# Reading a nanobody interface with a DUF7227 protein

The starting design is a 120-residue nanobody modelled against a DUF7227 domain-containing protein from Variovorax. It lies across two helical stretches of the target and the arginine-rich loops that follow them.

Target sequence, possibly one domain of the protein: MVRVSRNRKTGPIPVTTTSANSCPPTCGFKGNGCYAQSGPLAIHWKCVSEGRRGYSFDELLLEISTLRRHALWRHNQAGDLTPEAPGVIDGRKLTRLAMANRGRRGFTYTHYLPTPANRIAIRQANRLGFTVNLSAESLRQADEYLDHGVAPVVVVLPPSAVKATRTPAGRHVIVCPASTGNADCLNCGICQQRDRTSIVGFPAHGSGAKRVEAIFFKEVRP

Starting nanobody: QVQLVESGGGLVQAGGSLRLSCAASGFTDNIVLMNWFRRAPGKEREFVAAIRMDDGLTFYTDSVQGRFTISRDHAKNTVSLQMNSLRPEDTAVYYCAADYRSSDTLRMYWGQGTRVTVSA

Computed backbone of the complex, before any changes:
Amino acid sequence: MVRVSRNRKTGPIPVTTTSANSCPPTCGFKGNGCYAQSGPLAIHWKCVSEGRRGYSFDELLLEISTLRRHALWRHNQAGDLTPEAPGVIDGRKLTRLAMANRGRRGFTYTHYLPTPANRIAIRQANRLGFTVNLSAESLRQADEYLDHGVAPVVVVLPPSAVKATRTPAGRHVIVCPASTGNADCLNCGICQQRDRTSIVGFPAHGSGAKRVEAIFFKEVRP
Amino acid sequence: QVQLVESGGGLVQAGGSLRLSCAASGFTDNIVLMNWFRRAPGKEREFVAAIRMDDGLTFYTDSVQGRFTISRDHAKNTVSLQMNSLRPEDTAVYYCAADYRSSDTLRMYWGQGTRVTVSA
């Protein structure tokens, strides 16, 4: 755990990093515009993924347990939830993580698909107060994810997206204020709100931006 | 300012039980976690168990899960480690330790340790 993030977008909150092998094989951004694969974060993430930095899962839970009460913190600035099998979230480990977070304001994003088993694990974590956001790769997928009723949803947007928009089902999409430079996560806190119905949109960056634009224009064309 | 005193160590046969106690004194309201660590001869000190003082959430290393139980007194001045189904590999000096938050600083306070020997 890094106890004070130096990332401008998150602000000075605690953040964690997990191994790249925690990412689901179905993640559309793996090798294809994942922000964690470039810059200083990529160097740190490589070290964690090779076992040269970091803690065991149990050591991580102890670290979370020593955070100040009501502390806002982000799980996985890189990596995803711990799997028990490819594409399957380890529900017991996620529940233990959520229990360690009790009294704190932890949040994360996952690219694990909301299969029946994954929905059970994610719903339980959100009910315990550890906010797990489902990461949608399109506006149509964001509607599908919200229809499950188990988690708040975030979505990737084209790099040119600077204003609020709506999904095909009419759901409100808010462009992340930290992405526009108007706030940071410490001052915003919206991604930690487990009961929100609005979708938070993140403008894509890097090599995946063209793919995101192609998907986006496909969804909004008549 | 926090002092920790362990008790209850001794010699026991494999399969037996021991109960360790840790009495905390001083400004104990700032203790976040009470921990048990152990150091076997020739090895590094290792985590055994912890209890979070505000809500009683417990943590165990895999090798003791289901055999050891950490608990706290309702007065929150004593933490205990019930050790059941003891094995020779549990032989170690057991240390009580507190994660203590003073202002914005987290510090670890240690007891002197109590020796546990498990004979075959």
């Amino acid at each position: 755990m890094v106890r004070v993030s130096r990332n401008r977008k998150t602000g000075p909150i605690p953040v964690t990093t997990t191994s790249a092998n925690s990412c689901p094989p179905t993640c559309g951004f793996k090798g294809n515009g994942c922000y964690a694969q470039s810059g200083p974060l990529a160097i740190h993430w490589k070290c964690v993924s090779e076992g040269r930095r970091g803690y065991s899962f149990d050591e991580l839970l102890l670290e979370i347990s020593t955070l100040r009460r009501h502390a806002l913190w982000r799980h996985n600035q890189a990596g995803d939830l711990t799997p028990e099998a490819p594409g399957v979230i380890d529900g017991r480990k996620l529940t233990r993580l959520a229990m360690a977070n009790r009294g704190r304001r932890g949040f994360t994003y996952t690219h694990y698909l909301p299969t029946p088993a994954n929905r059970i694990a994610i719903r339980q974590a959100n009910r315990l107060g550890f906010t797990v956001n489902l990461s949608a790769e399109s506006l149509r997928q964001a509607d599908e994810y919200l229809d499950h009723g188990v988690a708040p949803v975030v979505v990737v947007l084209p790099p040119s997206a600077v204003k609020a928009t709506r999904t095909p089902a009419g759901r409100h999409v808010i462009v992340c204020p930290a992405s526009t430079g108007n706030a940071d996560c410490l001052n915003c806190g919206i991604c930690q709100q487990r009961d929100r119905t609005s979708i938070v949109g993140f403008p894509a960056h890097g090599s995946g931006a063209k793919r995101v634009e192609a998907i986006f224009f496909k969804e909004v064309r008549p | 300012q926090v002092q920790l005193v362990e008790s209850g160590g001794g010699l026991v046969q494999a399969g037996g039980s021991l109960r360790l106690s840790c009495a905390a004194s001083g400004f104990t309201d700032n203790i976040v976690l009470m921990n048990w660590f152990r150091r076997a001869p020739g090895k590094e000190r290792e985590f055994v168990a912890a209890i979070r003082m505000d809500d009683g959430l417990t943590f165990y290393t895999d090798s003791v899960q289901g055999r050891f139980t950490i608990s706290r007194d309702h007065a929150k001045n004593t933490v205990s480690l019930q050790m059941n189904s003891l094995r020779p590999e549990d032989t170690a000096v057991y240390y009580c330790a507190a994660d203590y938050r003073s202002s914005d600083t987290l510090r670890m306070y240690w007891g002197q340790g109590t020796r546990v020997t498990v004979s075959a």

Numbering runs sequentially along each chain, without an antibody scheme. On the helices, binder Leu33, Phe47, Phe59, Asp99 and Leu106 cover a patch made of target Leu61, Leu62, Ser65 and Thr66, while binder Arg52 and Leu57 reach target Met99. At the loops, binder Asp54 pairs with target Arg69 and Arg104, and binder Arg101, Ser103 and Asp104 gather around target Arg68.

All structures and outcomes here come from computation, and none from experiment. Each variant is compared with the baseline, the best design up to that point.

## The binder's CDR2 and CDR3

What happens when p.Arg52Lys exchanges one positive side chain for another in CDR2? The edit is expected to reduce affinity. Binder Arg52 rests against target Ser65 and Ala100 and hydrogen-bonds to the backbone of Met99 and Ala100. The lysine variant cannot be placed reliably, so its contacts are unknown, but charge alone seems a poor substitute for arginine's broad, hydrogen-bonding guanidinium group.

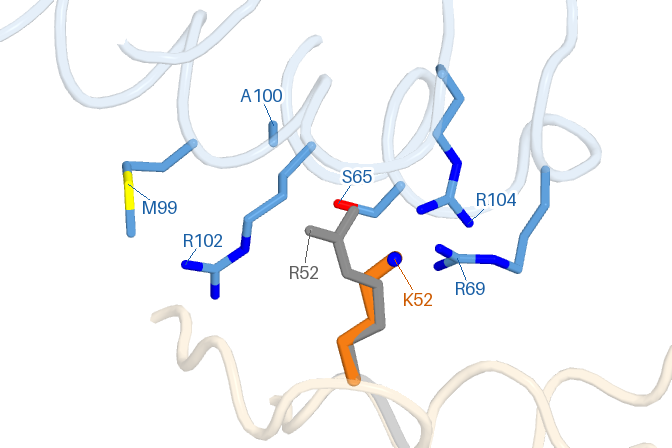
The p.Arg52Lys variant is laid onto the earlier pose, with the old side chain gray, the new one orange and target residues, including Ser65, Met99 and Ala100, blue. Each close-up shows one of several predicted models, with close polar atoms joined by dashes; the discussion ignores those that don't recur across predictions.

Does p.Met108Arg, in CDR3, make a difference? It is computed to be favorable and joins the baseline. Neither methionine nor arginine keeps a consistent contact with the target here, so the contacts do not explain the gain.

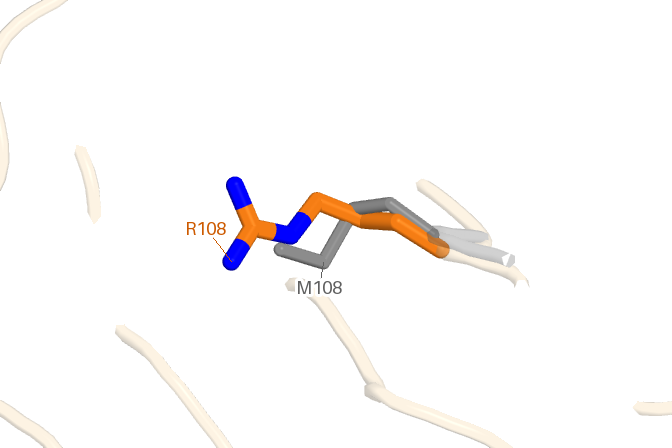
The p.Met108Arg edit is shown with no target residue near enough to draw.

How does p.Asp55Thr fare in CDR2? The modelled interaction gets much weaker. Binder Asp55 only grazes target Arg102, yet with threonine no dependable binding pose emerges. A negative charge near this positive loop may matter more than the light contact suggests, or aspartate may help shape CDR2.

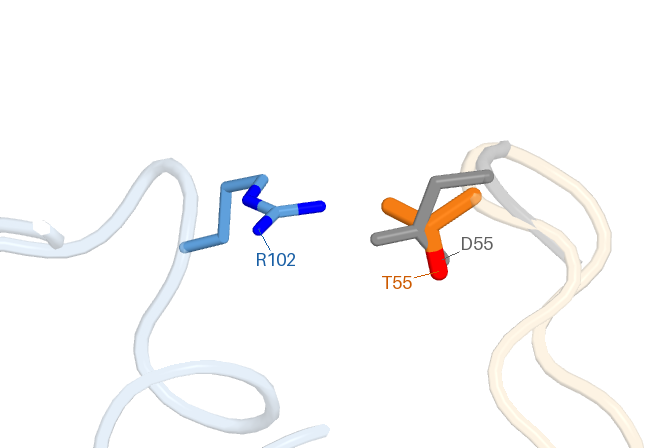
The p.Asp55Thr variant is overlaid on the earlier pose beside target Arg102.

What follows when p.Ser103Gly removes a CDR3 side chain? Predicted affinity is essentially unchanged, and serine stays. In the baseline, binder Ser103 just brushes target Arg68. Glycine makes a backbone hydrogen bond to that arginine, while binder Leu33 loses contact with target Ser65. The serine side chain appears to contribute little.

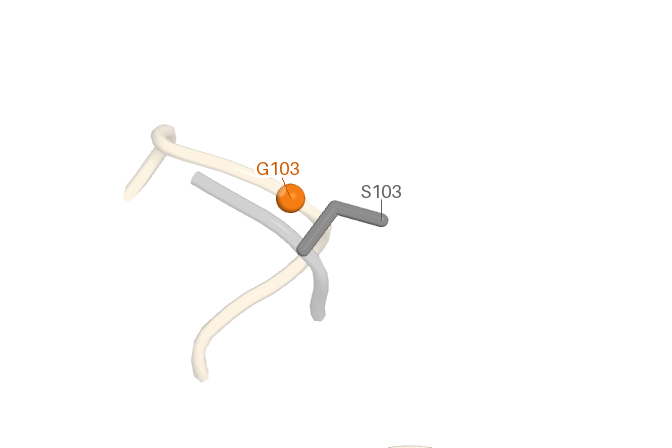
The p.Ser103Gly edit appears with no target residue in drawing range.

## Acidic side chains opposite target arginines

Does lengthening a CDR2 acid with p.Asp54Glu matter? It is expected to enhance affinity and is carried forward. In the baseline, binder Asp54 forms a salt bridge only with target Arg69, whereas glutamate lies against Arg69 and bridges to both it and target Arg104. The extra methylene plausibly gives the carboxylate a better reach.

The surroundings shift too. Binder Val32 now meets target Thr66 and binder Phe59 meets target Ser65. Binder Leu33 leaves Ser65, and binder Arg52 gives up a hydrogen bond to Ser65 and its packing against target Ala100.

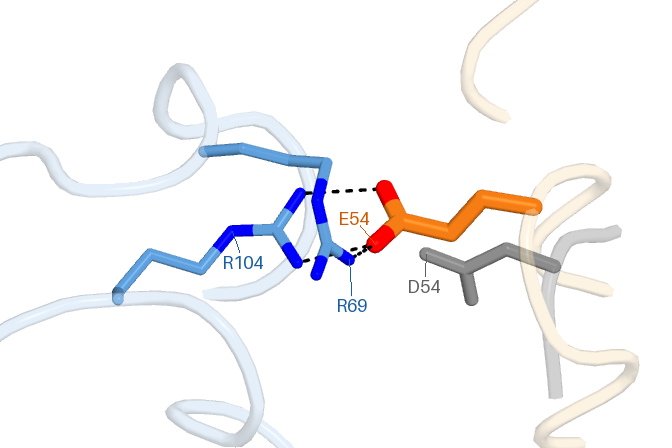
The p.Asp54Glu edit is shown with target Arg69 and Arg104.

What does the same lengthening do in CDR3, as p.Asp104Glu? The calculation rates it about level with the baseline, which keeps aspartate. Either acid forms a salt bridge with target Arg68, so extra reach seems unnecessary here. Elsewhere, binder Glu54 stops packing against target Arg69.

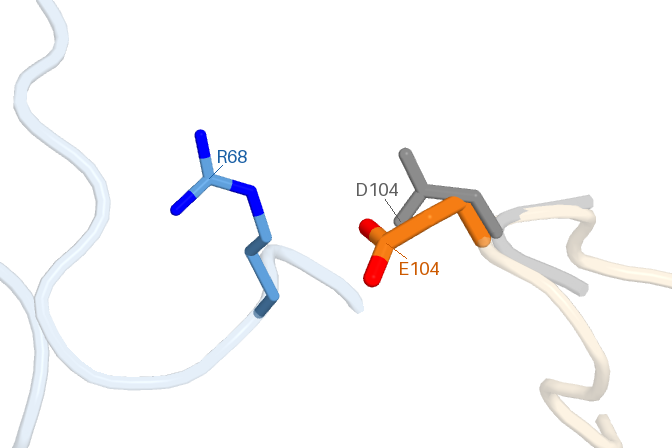
The p.Asp104Glu edit is shown beside target Arg68.

How does a large aromatic ring, introduced by p.Glu54Trp, suit CDR2? This variant is inferior by the score. Tryptophan lies against target Arg69, Arg102 and Gly103 but cannot form glutamate's salt bridges. Binder Arg52 regains packing with target Ala100, while contacts with target Ser65 and Thr66 fall away. The new surface apparently does not repay the lost charge pairing.

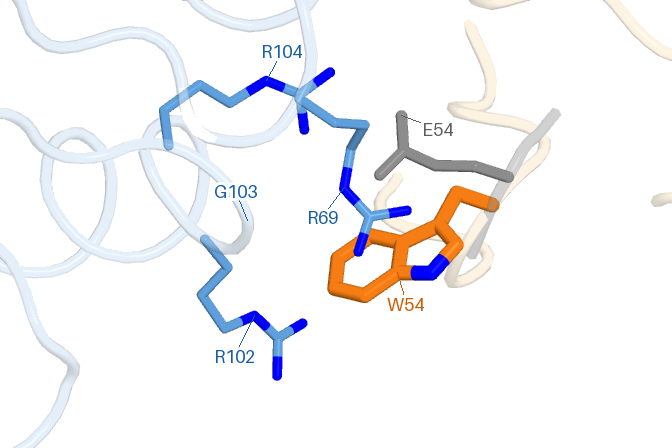
The p.Glu54Trp edit appears among target Arg69, Arg102, Gly103 and Arg104.

## Around target Ser65 and Thr66

What about a ring two positions earlier, with p.Arg52Tyr? The calculation strongly disfavors it. In this baseline, binder Arg52 touches target Ser65 and Arg104 and hydrogen-bonds to the backbone of target Ala100. The tyrosine variant has no trustworthy pose; a rigid ring probably cannot follow arginine's path to that backbone.

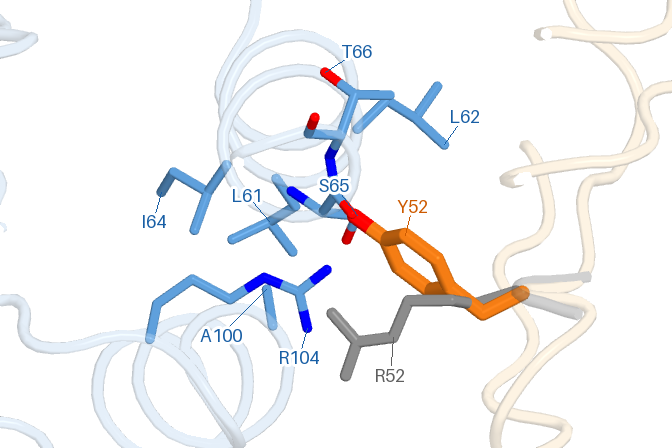
The p.Arg52Tyr variant is laid onto the earlier pose near target residues including Ser65, Thr66, Ala100 and Arg104.

Does one more carbon in CDR1, from p.Val32Ile, change anything? The modelled interaction is about as strong as before, so valine remains. Both side chains sit against target Thr66, although with isoleucine binder Arg52 loses its contact with target Ser65. The site seems to accept the bulk without rewarding it.

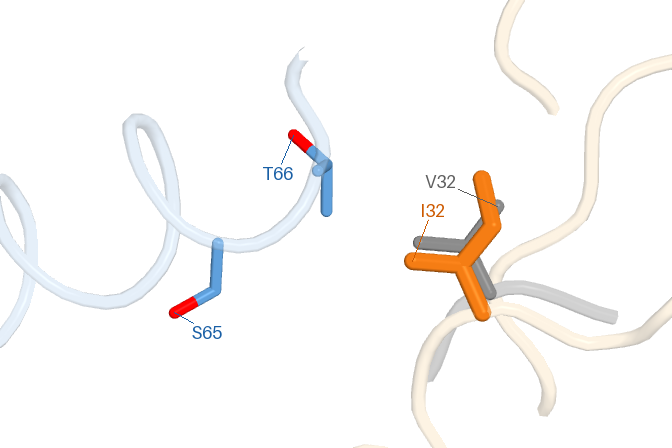
The p.Val32Ile edit is shown with target Ser65 and Thr66.

How does the target receive p.Phe59Arg in CDR2? Affinity is expected to drop sharply. Binder Phe59 covers target Leu61, Leu62 and Ser65, and arginine keeps only the leucines. Placing a charge against these nonpolar side chains is probably costly, even though binder Asp62 no longer sits close to the like-charged target Asp58.

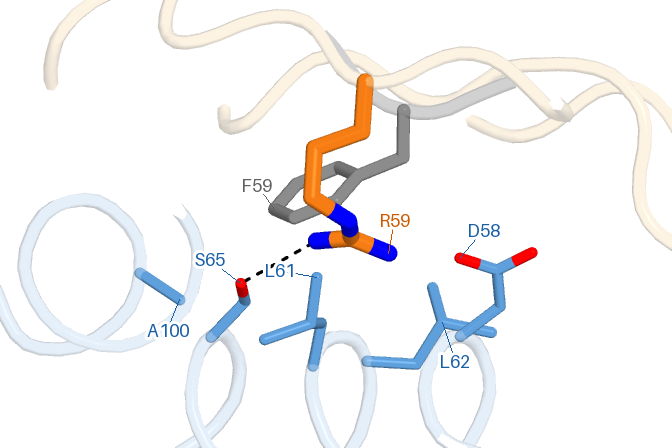
The p.Phe59Arg edit appears with target Asp58, Leu61, Leu62, Ser65 and Ala100.

What does reversing a charge with p.Arg52Glu do? It is computed to be highly unfavorable. Binder Arg52 lies near target Arg104, so an acid might look attractive, but the variant yields no credible docked arrangement. Glutamate is shorter and cannot donate a hydrogen bond to the backbone of target Ala100, which may outweigh any relief from repulsion.

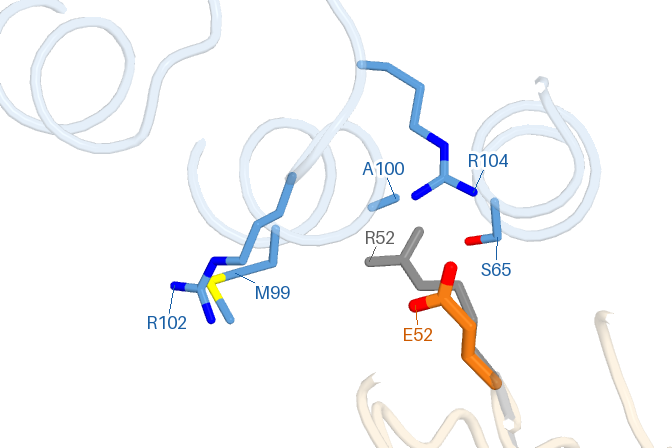
The p.Arg52Glu variant is overlaid on the earlier pose with target Ser65, Met99, Ala100, Arg102 and Arg104.

## Along the target's loops

And the opposite reversal nearby, p.Glu54Arg? By the score, it is far inferior. The edit removes the acid that pairs with target Arg69 and Arg104 and puts a positive charge in its place. Repulsion is a likely cause, though the variant's pose is too uncertain to show it.

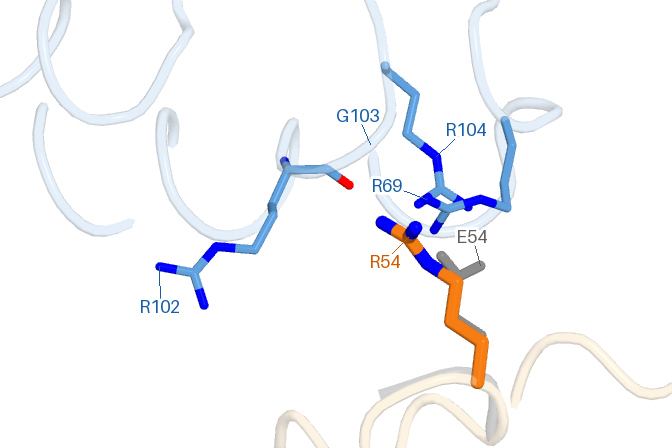
The p.Glu54Arg variant is set onto the earlier pose beside target Arg69, Arg102, Gly103 and Arg104.

What comes of trading a CDR3 acid for a ring with p.Asp104Tyr? The modelled interaction gets weaker. Tyrosine leans on target Arg68, where aspartate forms a salt bridge. Since glutamate is tolerated here, negative charge looks like the useful property.

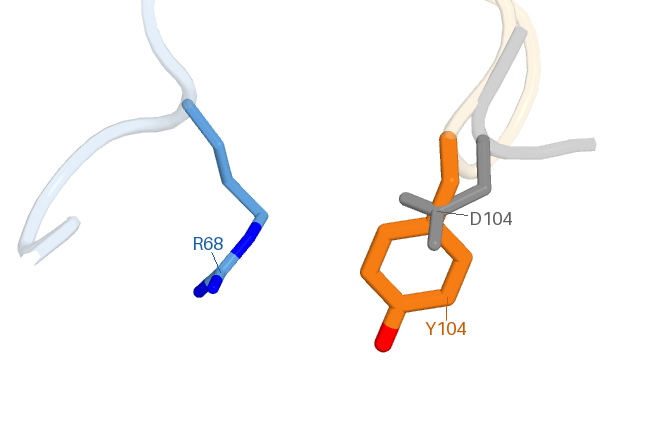
The p.Asp104Tyr edit is shown next to target Arg68.

How does a short acid perform in CDR2, with p.Arg52Asp? It is expected to reduce affinity greatly, and the model finds no convincing placement. Aspartate has neither arginine's reach toward target Ser65 and Arg104 nor a donor for the Ala100 backbone. Together with lysine, tyrosine and glutamate, it suggests that this site depends on arginine's particular shape and hydrogen bonding.

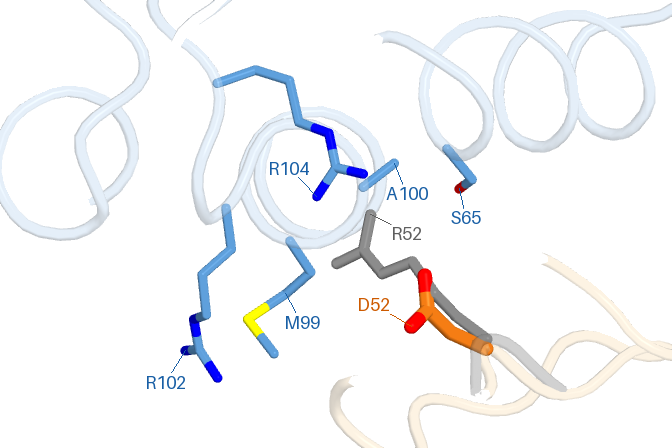
The p.Arg52Asp variant is laid onto the earlier pose among target Ser65, Met99, Ala100, Arg102 and Arg104.

What if p.Arg101Thr takes a positive charge out of CDR3? The calculation disfavors the edit. Although binder Arg101 lies near the like-charged target Arg3, it hydrogen-bonds to the backbone of target Thr66 and rests against target Arg68. Threonine holds no lasting contact, and the salt bridge from binder Asp104 to Arg68 also disappears. Arginine's contacts seem worth more than its charge costs.

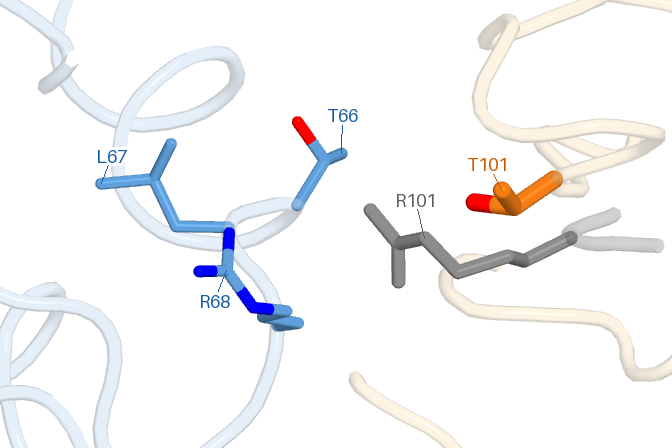
The p.Arg101Thr edit appears with target Thr66, Leu67 and Arg68.

## The target's leucine patch

How does a flexible, nonpolar chain compare with a ring in p.Phe59Met? The variant is superior by the score and becomes the baseline. Methionine keeps phenylalanine's contacts with target Leu61, Leu62 and Ser65. Around it, binder Leu33 gains packing against Leu62 and Ser65, binder Phe47 reaches target Asp58, and binder Asp62 is no longer close to that acid. Methionine may let its neighbors settle against the helix while keeping the patch nonpolar, as arginine would not.

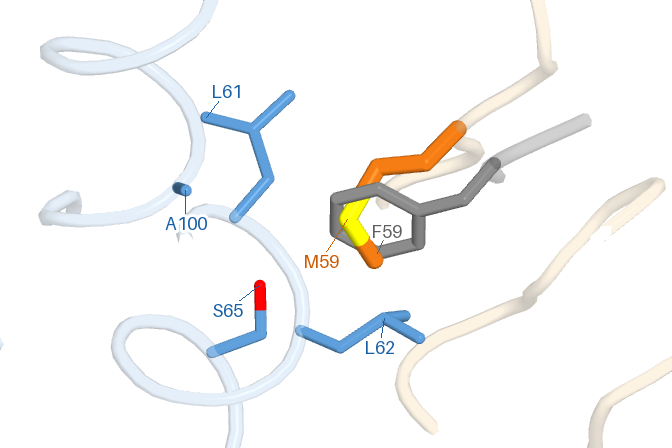
The p.Phe59Met edit is shown with target Leu61, Leu62, Ser65 and Ala100.

## The whole interface

The best design of the series carries p.Asp54Glu + p.Phe59Met + p.Met108Arg. It is far superior to the start by the score, and its interface is predicted with confidence.

Final nanobody: QVQLVESGGGLVQAGGSLRLSCAASGFTDNIVLMNWFRRAPGKEREFVAAIRMEDGLTMYTDSVQGRFTISRDHAKNTVSLQMNSLRPEDTAVYYCAADYRSSDTLRRYWGQGTRVTVSA

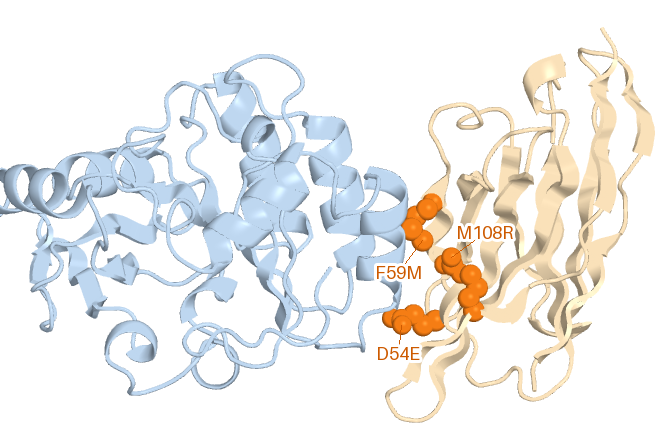
The final complex shows the target in pale blue, the binder in pale orange and the side chains that differ from the start as orange spheres.

The predictions favor a binder that covers the target's helical patch with nonpolar side chains: Leu33, Phe47 and Met59 around target Leu62, with Leu106 and either valine or isoleucine at position 32 against target Thr66. They also favor acids opposite the target's arginines. In the final model, binder Glu54 pairs with target Arg104, binder Asp55 with target Arg102, and binder Asp104, where glutamate serves about equally, with target Arg68. Binder Asp62 bridges to target Arg92 and Arg96, though no variant tests it.

Despite the target's positive surface, the predictions favor keeping binder Arg52 and Arg101, both of which hydrogen-bond to its backbone. Arginine is also preferred at binder position 108, for no evident contact reason. The changes to avoid in the binder, by these calculations, are replacing Arg52 or Arg101, removing the acids at 54, 55 or 104, and putting a positive charge at 54 or 59.